Antibody Fv variants against a Burkholderia GntR family protein

The starting design was an antibody Fv whose heavy chain (HC) and light chain (LC) loops lay across helices, strands and loops of a GntR family regulatory protein from Burkholderia. All structures and outcomes described here were predicted by computation, and none was measured in the laboratory.

Target sequence: MQGFIETAVGRASESRATRLAQDWRPDFSRIRGHVAFAIADQIEEAIRAGLFRPGDRLPSQQAIADSLGFHPNTVYAAFREVARRGLIKGFAGRGTLVLDYALS

Starting design: VH: EVQLVESGAEVKKPGSSVKVSCKASGYTSRNSDTHWVRQAPGQGLEWMGGILHGDGIAYYAQKFQGRVTITADESTSTAYMELSSLRSEDTAVYYCARVAYLYGYVEAVWGQGTTVTVSS VL: QSALTQPASVSGSLGQSVTISCTGTSSDVRDLDQVSWYQQHPGKAPNLMIYETNRASGVSNRFSGSKSGNTASLTISGLQAEDEADYYCSSEGLNGIYVFGGGTKLTVL

The two are predicted to dock like this:
Amino acid sequence: MQGFIETAVGRASESRATRLAQDWRPDFSRIRGHVAFAIADQIEEAIRAGLFRPGDRLPSQQAIADSLGFHPNTVYAAFREVARRGLIKGFAGRGTLVLDYALS
Amino acid sequence: EVQLVESGAEVKKPGSSVKVSCKASGYTSRNSDTHWVRQAPGQGLEWMGGILHGDGIAYYAQKFQGRVTITADESTSTAYMELSSLRSEDTAVYYCARVAYLYGYVEAVWGQGTTVTVSS
Amino acid sequence: QSALTQPASVSGSLGQSVTISCTGTSSDVRDLDQVSWYQQHPGKAPNLMIYETNRASGVSNRFSGSKSGNTASLTISGLQAEDEADYYCSSEGLNGIYVFGGGTKLTVL
Repeated sequence: MQGFIETAVGRASESRATRLAQDWRPDFSRIRGHVAFAIADQIEEAIRAGLFRPGDRLPSQQAIADSLGFHPNTVYAAFREVARRGLIKGFAGRGTLVLDYALS
Repeated sequence: EVQLVESGAEVKKPGSSVKVSCKASGYTSRNSDTHWVRQAPGQGLEWMGGILHGDGIAYYAQKFQGRVTITADESTSTAYMELSSLRSEDTAVYYCARVAYLYGYVEAVWGQGTTVTVSS
Repeated sequence: QSALTQPASVSGSLGQSVTISCTGTSSDVRDLDQVSWYQQHPGKAPNLMIYETNRASGVSNRFSGSKSGNTASLTISGLQAEDEADYYCSSEGLNGIYVFGGGTKLTVL
């Protein structure tokens, strides 16, 4: 319940994008400097904000690449960095899941 | 501190199965996997598969798909690896290893290994 | 072959440095993804030394890891007798699959 409390009503006139984790995409206008790290930071931000909870799936790498207009390898590098941070783990055929991590 | 204690050595006949246990003490983290890695005499390390605790998702090396089953009982902090249709080349030391994911690093602890001997 | 390739053995003299390589066997750079290094003394379980380029807790700063292209390297400086052991690299892909290299026997002369 928490984390979705009302939320974001940002586009909350129905707020579907802010309440459906699979519709979330990185914000292209906030990508500066090292692109893979910038994408990774936004994924971490979304996790910390409660949009993705332990056991939730991230959007696919391809969906993110298509949304941003970047090469899939750039998004792969971003996912690798989020995984290195201990926040996600991927499984063949099951997508990429958010872990129940402890903050350091 | 986490410690892993594996079950005792086993001698098995070809065609049978073995189930090795790996009990964690001092362990309460849900953000961790247990991995199973074997080492045949004089050979290198070979990853067999693992299980993500909390979610209970088991995943396997392709070589072992269909012969290995990895499970966990969270109430006893124990993981299990069962290898079926044993052959002489399955003679090895079987290690469990627990990997805890922390922000930006990992902690890893290994069991002392379980010797499984498969002979006629 | 999609296995990780390590030299079978390396050697170095006390006080010197050695580097152990770990190379992905295909042209796909994803063969060498999240790399770890393990040390194993005879009769003992392996120990994690390096996760990516970071030392595991309690590991001497004489050990360092690096990666460039499709090759990862473990460098041990100031060699000591107790560094004589087998060393393994591993790679974890984003699909959750691990692969170990074949191992490298380090001899300290």

Numbering is sequential along each chain, and residues without an HC or LC label belong to the target. In CDR-H1, HC Arg30 and HC Asp33 formed salt bridges with Asp100 and Lys89, respectively. From CDR-H2, HC Leu52, HC Ile57 and HC Tyr59 gathered around the strand residue Phe91. In CDR-H3, HC Tyr101 lay against Leu99, while HC Tyr103 reached Glu44, Arg85 and Leu87. The light chain mainly covered the helical face running from Tyr76 to Arg84. Each step was compared with its parent, the best design up to that point.

The first step, HC Leu102Phe/Tyr103His in CDR-H3, ranked lower than the starting design. HC Tyr103 had hydrogen bonded to Glu44 and rested against Glu44, Arg85 and Leu87. The histidine kept only the Arg85 contact, and the adjacent backbone hydrogen bond between HC Gly104 and Arg85 was lost. HC position 102 made only glancing contact with either side chain. The shorter reach of histidine was a plausible cause, although the two substitutions were not separated.

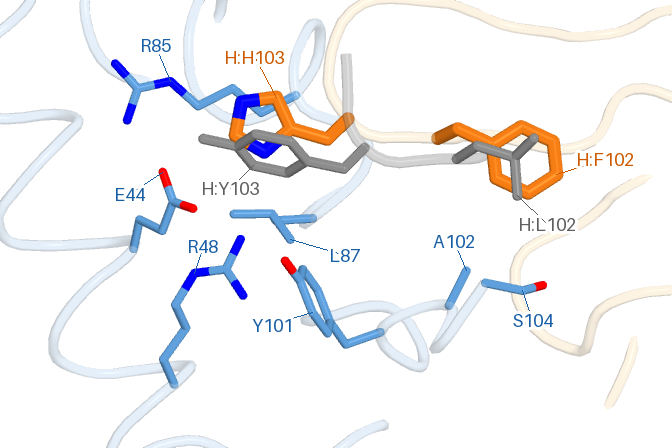
HC Leu102Phe/Tyr103His near Glu44, Arg85 and Leu87, with old side chains in gray, new ones in orange and target residues in blue. Only one of the repeated predictions is pictured each time, with dashes for its possible hydrogen bonds; the text goes by what most predictions agree on, which may be fewer bonds.

HC Tyr103Asp was strongly disfavored by the calculation. The variant could not be placed reliably on the target, so its contacts were unknown. Aspartate removed the aromatic ring and would have brought a negative charge toward Glu44, both of which probably counted against it.

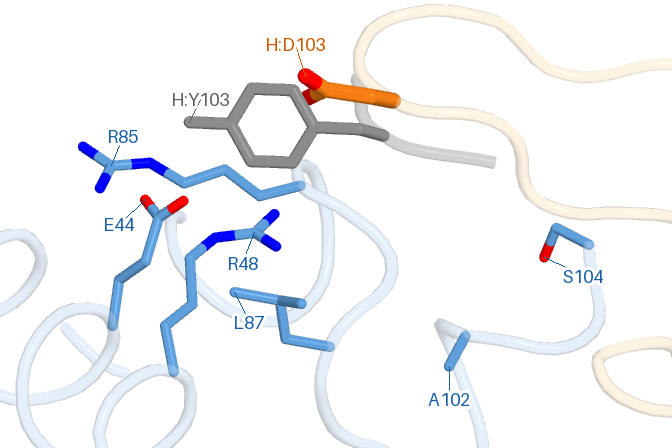
HC Tyr103Asp, shown with Glu44, Arg48, Arg85 and Leu87.

HC Ile57Phe/Tyr103Val was expected to give a weaker binder. In CDR-H2, the phenylalanine lay against Phe91 and Arg94 just as isoleucine had, and nearby HC Asp55 gained a salt bridge to Arg94. The valine, short and without a hydroxyl, lost the bond to Glu44 and only grazed Arg48 and Arg85, making it the likelier source of the decline.

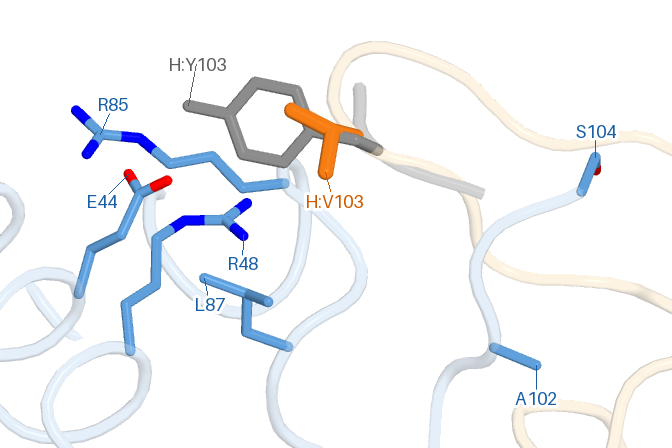
HC Tyr103Val beside Glu44, Arg48 and Arg85.

The triple substitution HC Arg30Tyr/Tyr59Gln/Tyr103Lys ranked below the parent. HC Tyr30 gave up the salt bridge to Asp100 without finding another lasting contact, and HC Gln59 retained Phe91 but lost Lys89. HC Lys103 paired with Glu44, but its positive charge also came close to Arg48. With opposite charges so near each other, this patch of the target may have been awkward for a charged side chain of either sign.

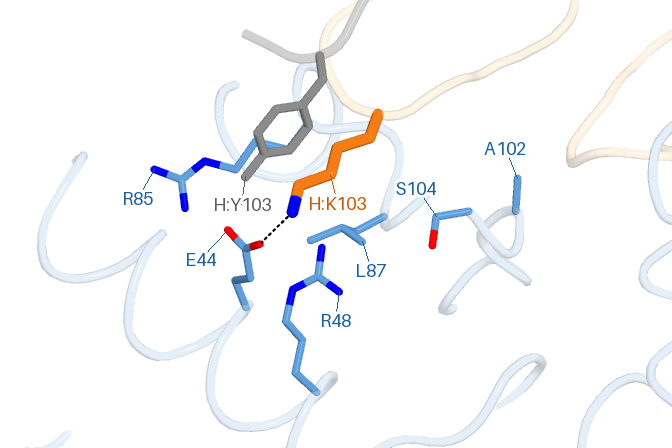
HC Tyr103Lys with Glu44, Arg48 and Arg85.

LC Gln34Phe, in CDR-L1, ranked higher and became the parent. Where glutamine had only brushed Arg80, Ala83 and Arg84, the ring settled against all three, although LC Glu52 lost its contact with Arg84. The alanine and the aliphatic portions of the two arginines probably offered a suitable surface for an aromatic side chain.

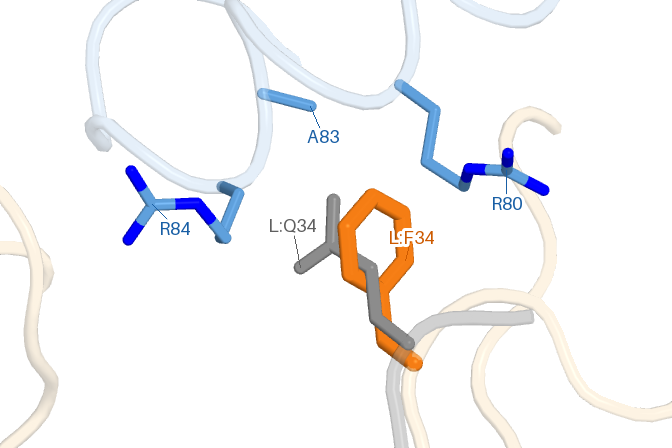
LC Gln34Phe facing Arg80, Ala83 and Arg84.

HC Leu52Tyr together with LC Asp31Gly/Phe34Gln was favored over that parent. HC Tyr52 preserved the leucine's packing against Phe91 and Leu99 and added a hydrogen bond to the backbone of Asp100, as suited a ring bearing a polar tip. LC Gly31 lightly touched Arg80, where the aspartate had made no consistent contact, and the return to LC Gln34 surrendered the phenylalanine's packing. CDR-H1 also changed partners. HC Ser29 and HC Arg30 engaged the target's terminal Leu103 and Ser104, while the salt bridge from HC Arg30 and some packing by HC Asn31 disappeared. The new tyrosine bond was a reasonable explanation, but no substitution was isolated. All three were carried forward, leaving a parent that differed from the start by HC Leu52Tyr and LC Asp31Gly.

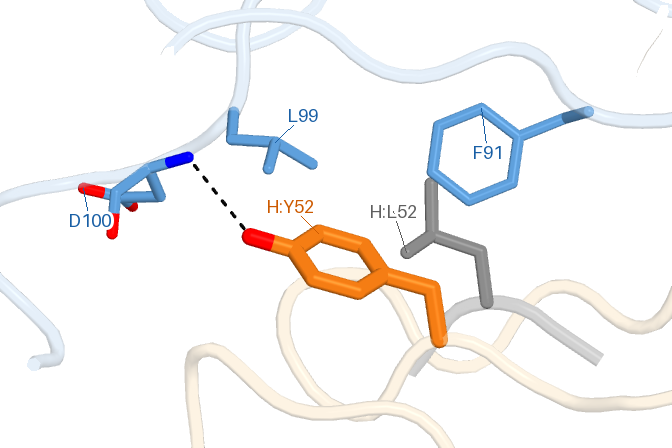
HC Leu52Tyr among Phe91, Leu99 and Asp100.

Combining HC Asn31His with LC Asp33Tyr/Gly96Val was expected to hurt severely. In the parent, HC Asn31 had touched Asp100 and Leu103 and hydrogen bonded to Ser104, LC Asp33 had bonded to both Tyr76 and Arg80, and LC Gly96 had skimmed Gly90, Phe91 and Ala92. No dependable complex emerged for the variant. All three replacements were larger and one removed a charge pair, so crowding or lost polar contacts could have been responsible.

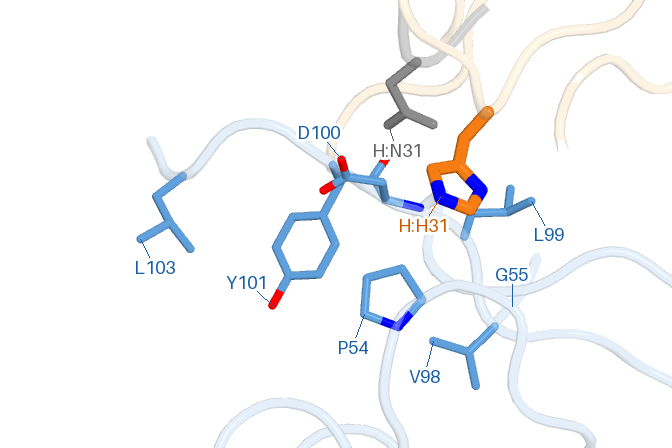
HC Asn31His, shown with Leu99, Asp100, Tyr101 and Leu103.

HC Gly54Phe, in CDR-H2, ranked lower. The glycine had scarcely reached Leu103, whereas the ring lay against the loop residues Pro54 and Asp100. HC Asn31 gained a hydrogen bond to the Asp100 backbone, but HC Ser29 and HC Arg30 lost their hold on the target's terminal residues. In this setting, the added contacts apparently did not repay the cost of accommodating the ring.

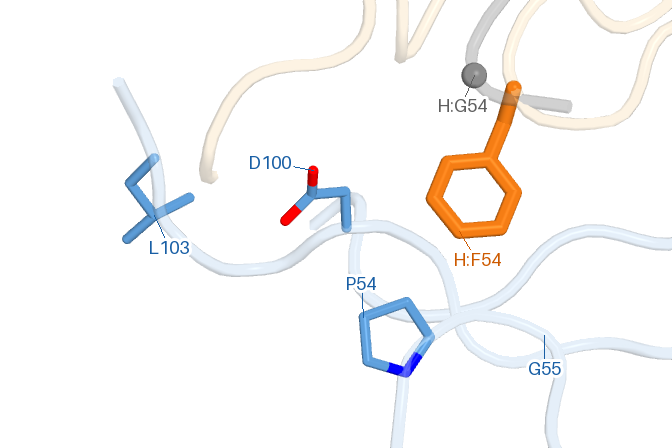
HC Gly54Phe near Pro54, Asp100 and Leu103.

The calculation disfavored HC Arg30Lys in CDR-H1. Lysine kept both the positive charge and the contact with Leu103, so the position itself offered little explanation. Neighboring HC Ser29 and HC Asn31 lost packing against the end of the target chain, which may have outweighed new backbone hydrogen bonds between CDR-L3 and Gly90.

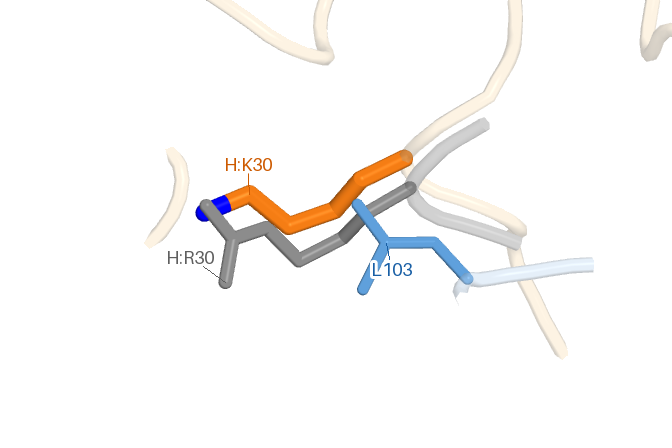
HC Arg30Lys next to Leu103.

HC Tyr52Ala with LC Leu94Asp/Gly96Asp ranked far below the parent. Its binding mode was too uncertain to interpret, leaving only the old contacts as a guide. Alanine removed the ring that had covered Phe91 and Leu99 and the hydroxyl directed at Asp100. In CDR-L3, one carboxylate replaced a leucine seated on Tyr76 and Phe79, and another replaced a glycine close to the target strand. Burying charge against such surfaces is generally costly, but any of the three substitutions could have contributed.

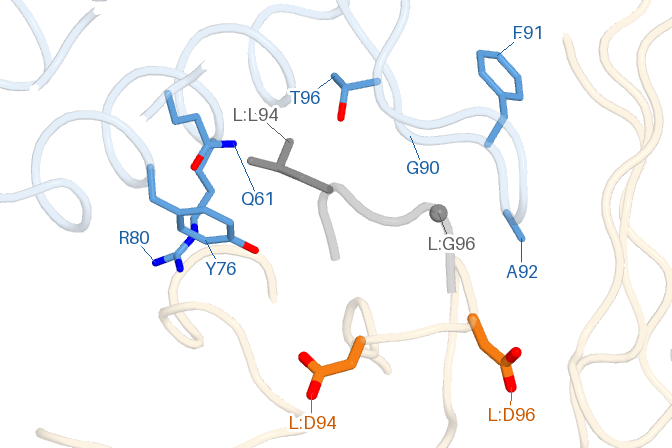
LC Leu94Asp/Gly96Asp laid onto the parent's pose, with Tyr76, Arg80, Gly90 and Phe91.

With HC Tyr103Gln, the design was expected to be a much weaker binder. Although capable of hydrogen bonding, glutamine did not reproduce the bond to Glu44 and made only marginal contact with Arg84 and Arg85. The backbone bond from HC Gly104 moved from Arg85 to Arg84, and HC Tyr101 left Leu99. This single substitution suggested that the tyrosine both supplied contacts of its own and helped position the rest of CDR-H3.

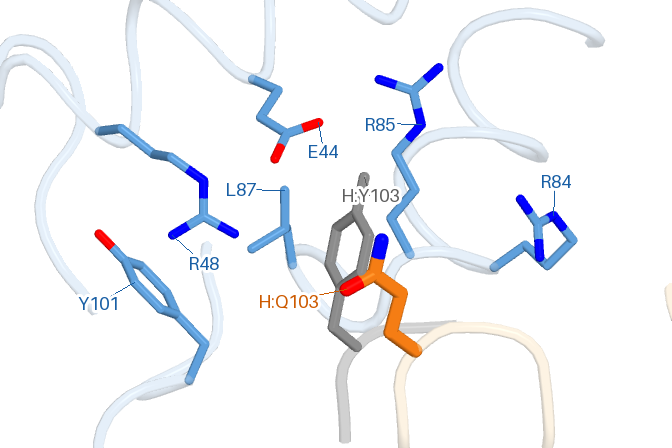
HC Tyr103Gln with Glu44, Arg84, Arg85 and Leu87.

The step combining HC Tyr52Phe and LC Gly31Val/Leu32Met was heavily disfavored. Phenylalanine still covered Phe91 and Leu99 but lacked the hydroxyl needed to bond to the Asp100 backbone. Neither new CDR-L1 residue maintained contact with the target, and the hydrogen bond from the LC Leu32 backbone to Arg80 vanished, as did several CDR-H1 contacts with the target's terminus. Since both chains lost hydrogen bonds, the decline could not be assigned to the hydroxyl alone.

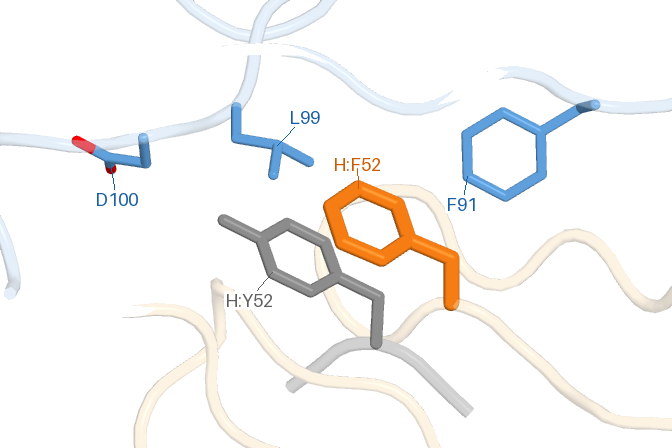
HC Tyr52Phe beside Phe91, Leu99 and Asp100.

LC Asp33Gln, in CDR-L1, was expected to hurt. The aspartate had formed a hydrogen bond with Tyr76 and a salt bridge with Arg80, one helical turn apart, whereas the neutral glutamine merely grazed them. Contacts shifted elsewhere too, but the simplest inference was that this site preferred a carboxylate able to serve both partners.

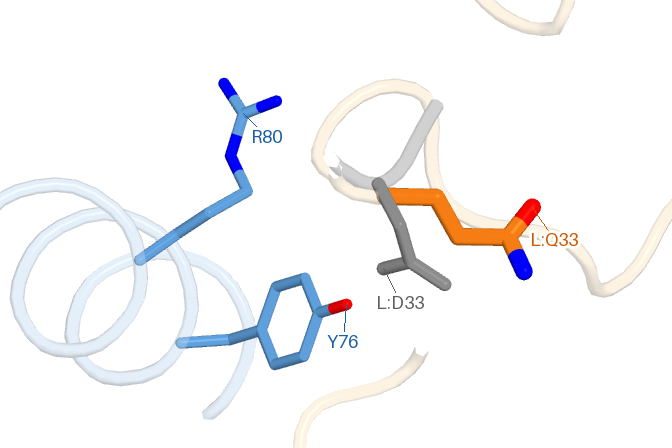
LC Asp33Gln facing Tyr76 and Arg80.

HC Gly54Phe/Asp55Leu ranked higher, and both substitutions entered the parent. HC Phe54 again lay against Pro54 and Asp100, while HC Leu55 exchanged the aspartate's salt bridge to Arg94 for packing against Gly55. HC Ile57 and HC Tyr59 gained packing on Phe91 and Lys89, respectively, although HC Ser29 and HC Arg30 again lost their terminal contacts. Because HC Gly54Phe alone had ranked below the same parent, the leucine made the difference in this pairing, perhaps by completing a nonpolar surface over Pro54 and Gly55. Whether it would have helped without the phenylalanine was not examined.

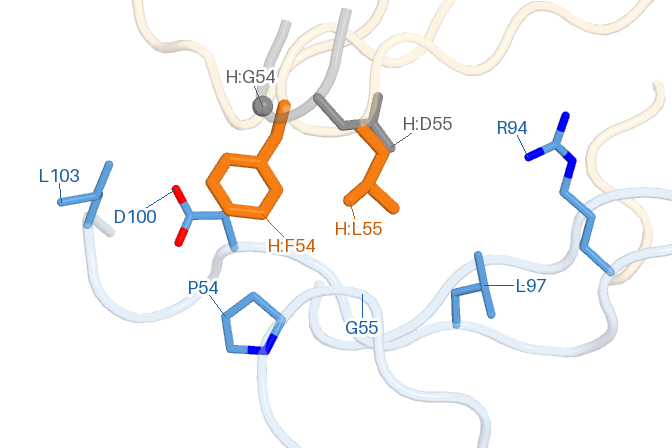
HC Gly54Phe/Asp55Leu near Pro54, Gly55, Arg94 and Asp100.

LC Arg30Gly left the ranking essentially unchanged, and the parent was retained. The arginine had hydrogen bonded to Asn73, rested on Asn73 and Tyr76, and bonded to Arg80 through its backbone. Glycine kept only a faint contact with Asn73, and LC Gln34 also lost contacts. New packing between LC Val29 and Tyr76 may have compensated in part, but the contacts did not fully explain the tolerance.

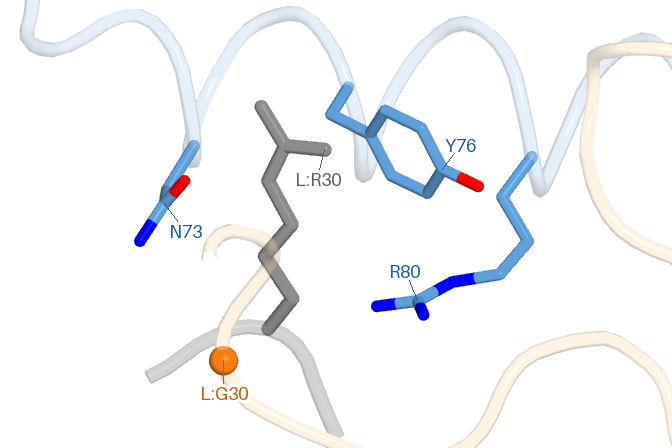
LC Arg30Gly with Asn73, Tyr76 and Arg80.

The best design overall therefore carried HC Leu52Tyr/Gly54Phe/Asp55Leu and LC Asp31Gly. It ranked far above the start, and its interface was predicted with confidence.

Final design: VH: EVQLVESGAEVKKPGSSVKVSCKASGYTSRNSDTHWVRQAPGQGLEWMGGIYHFLGIAYYAQKFQGRVTITADESTSTAYMELSSLRSEDTAVYYCARVAYLYGYVEAVWGQGTTVTVSS VL: QSALTQPASVSGSLGQSVTISCTGTSSDVRGLDQVSWYQQHPGKAPNLMIYETNRASGVSNRFSGSKSGNTASLTISGLQAEDEADYYCSSEGLNGIYVFGGGTKLTVL

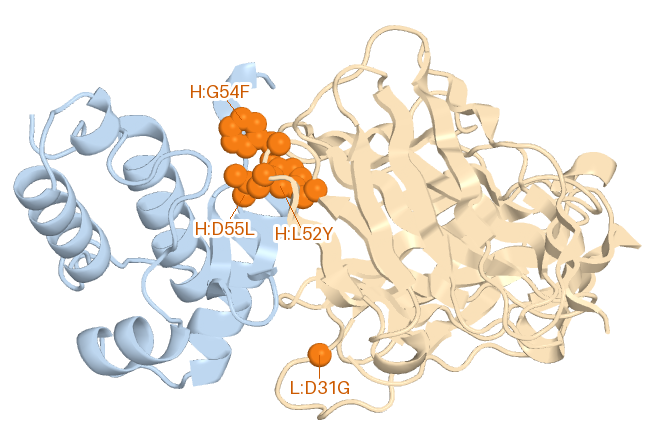
The whole final complex, with the target in pale blue, the binder in pale orange and side chains that differ from the start as orange spheres.

Taken together, the predictions favored tyrosine at HC position 103, with its ring against Arg85 and its hydroxyl at Glu44, and aspartate at LC position 33, engaging Tyr76 and Arg80. In CDR-H2 they favored designs with a tyrosine at HC position 52, spanning Phe91, Leu99 and the Asp100 backbone, and a hydrophobic pair at HC positions 54 and 55 over the target's Pro54 loop. Phenylalanine at LC position 34 helped in the starting background, although the best design did without it, and the arginine at LC position 30 appeared dispensable. That design also retained salt bridges from HC Asp33 and LC Glu92 to Lys89, and LC Leu94 against Tyr76 and Phe79, none of which was varied alone.

The calculations argued most consistently against replacing HC Tyr103, since every variant that did so ranked lower. They also disfavored neutralizing LC Asp33, exchanging HC Arg30 for lysine, and introducing HC Phe54 while HC Asp55 remained. More tentatively, because the evidence came from combined substitutions, they argued against trimming HC Tyr52 or adding bulk or negative charge where CDR-L3 met the target.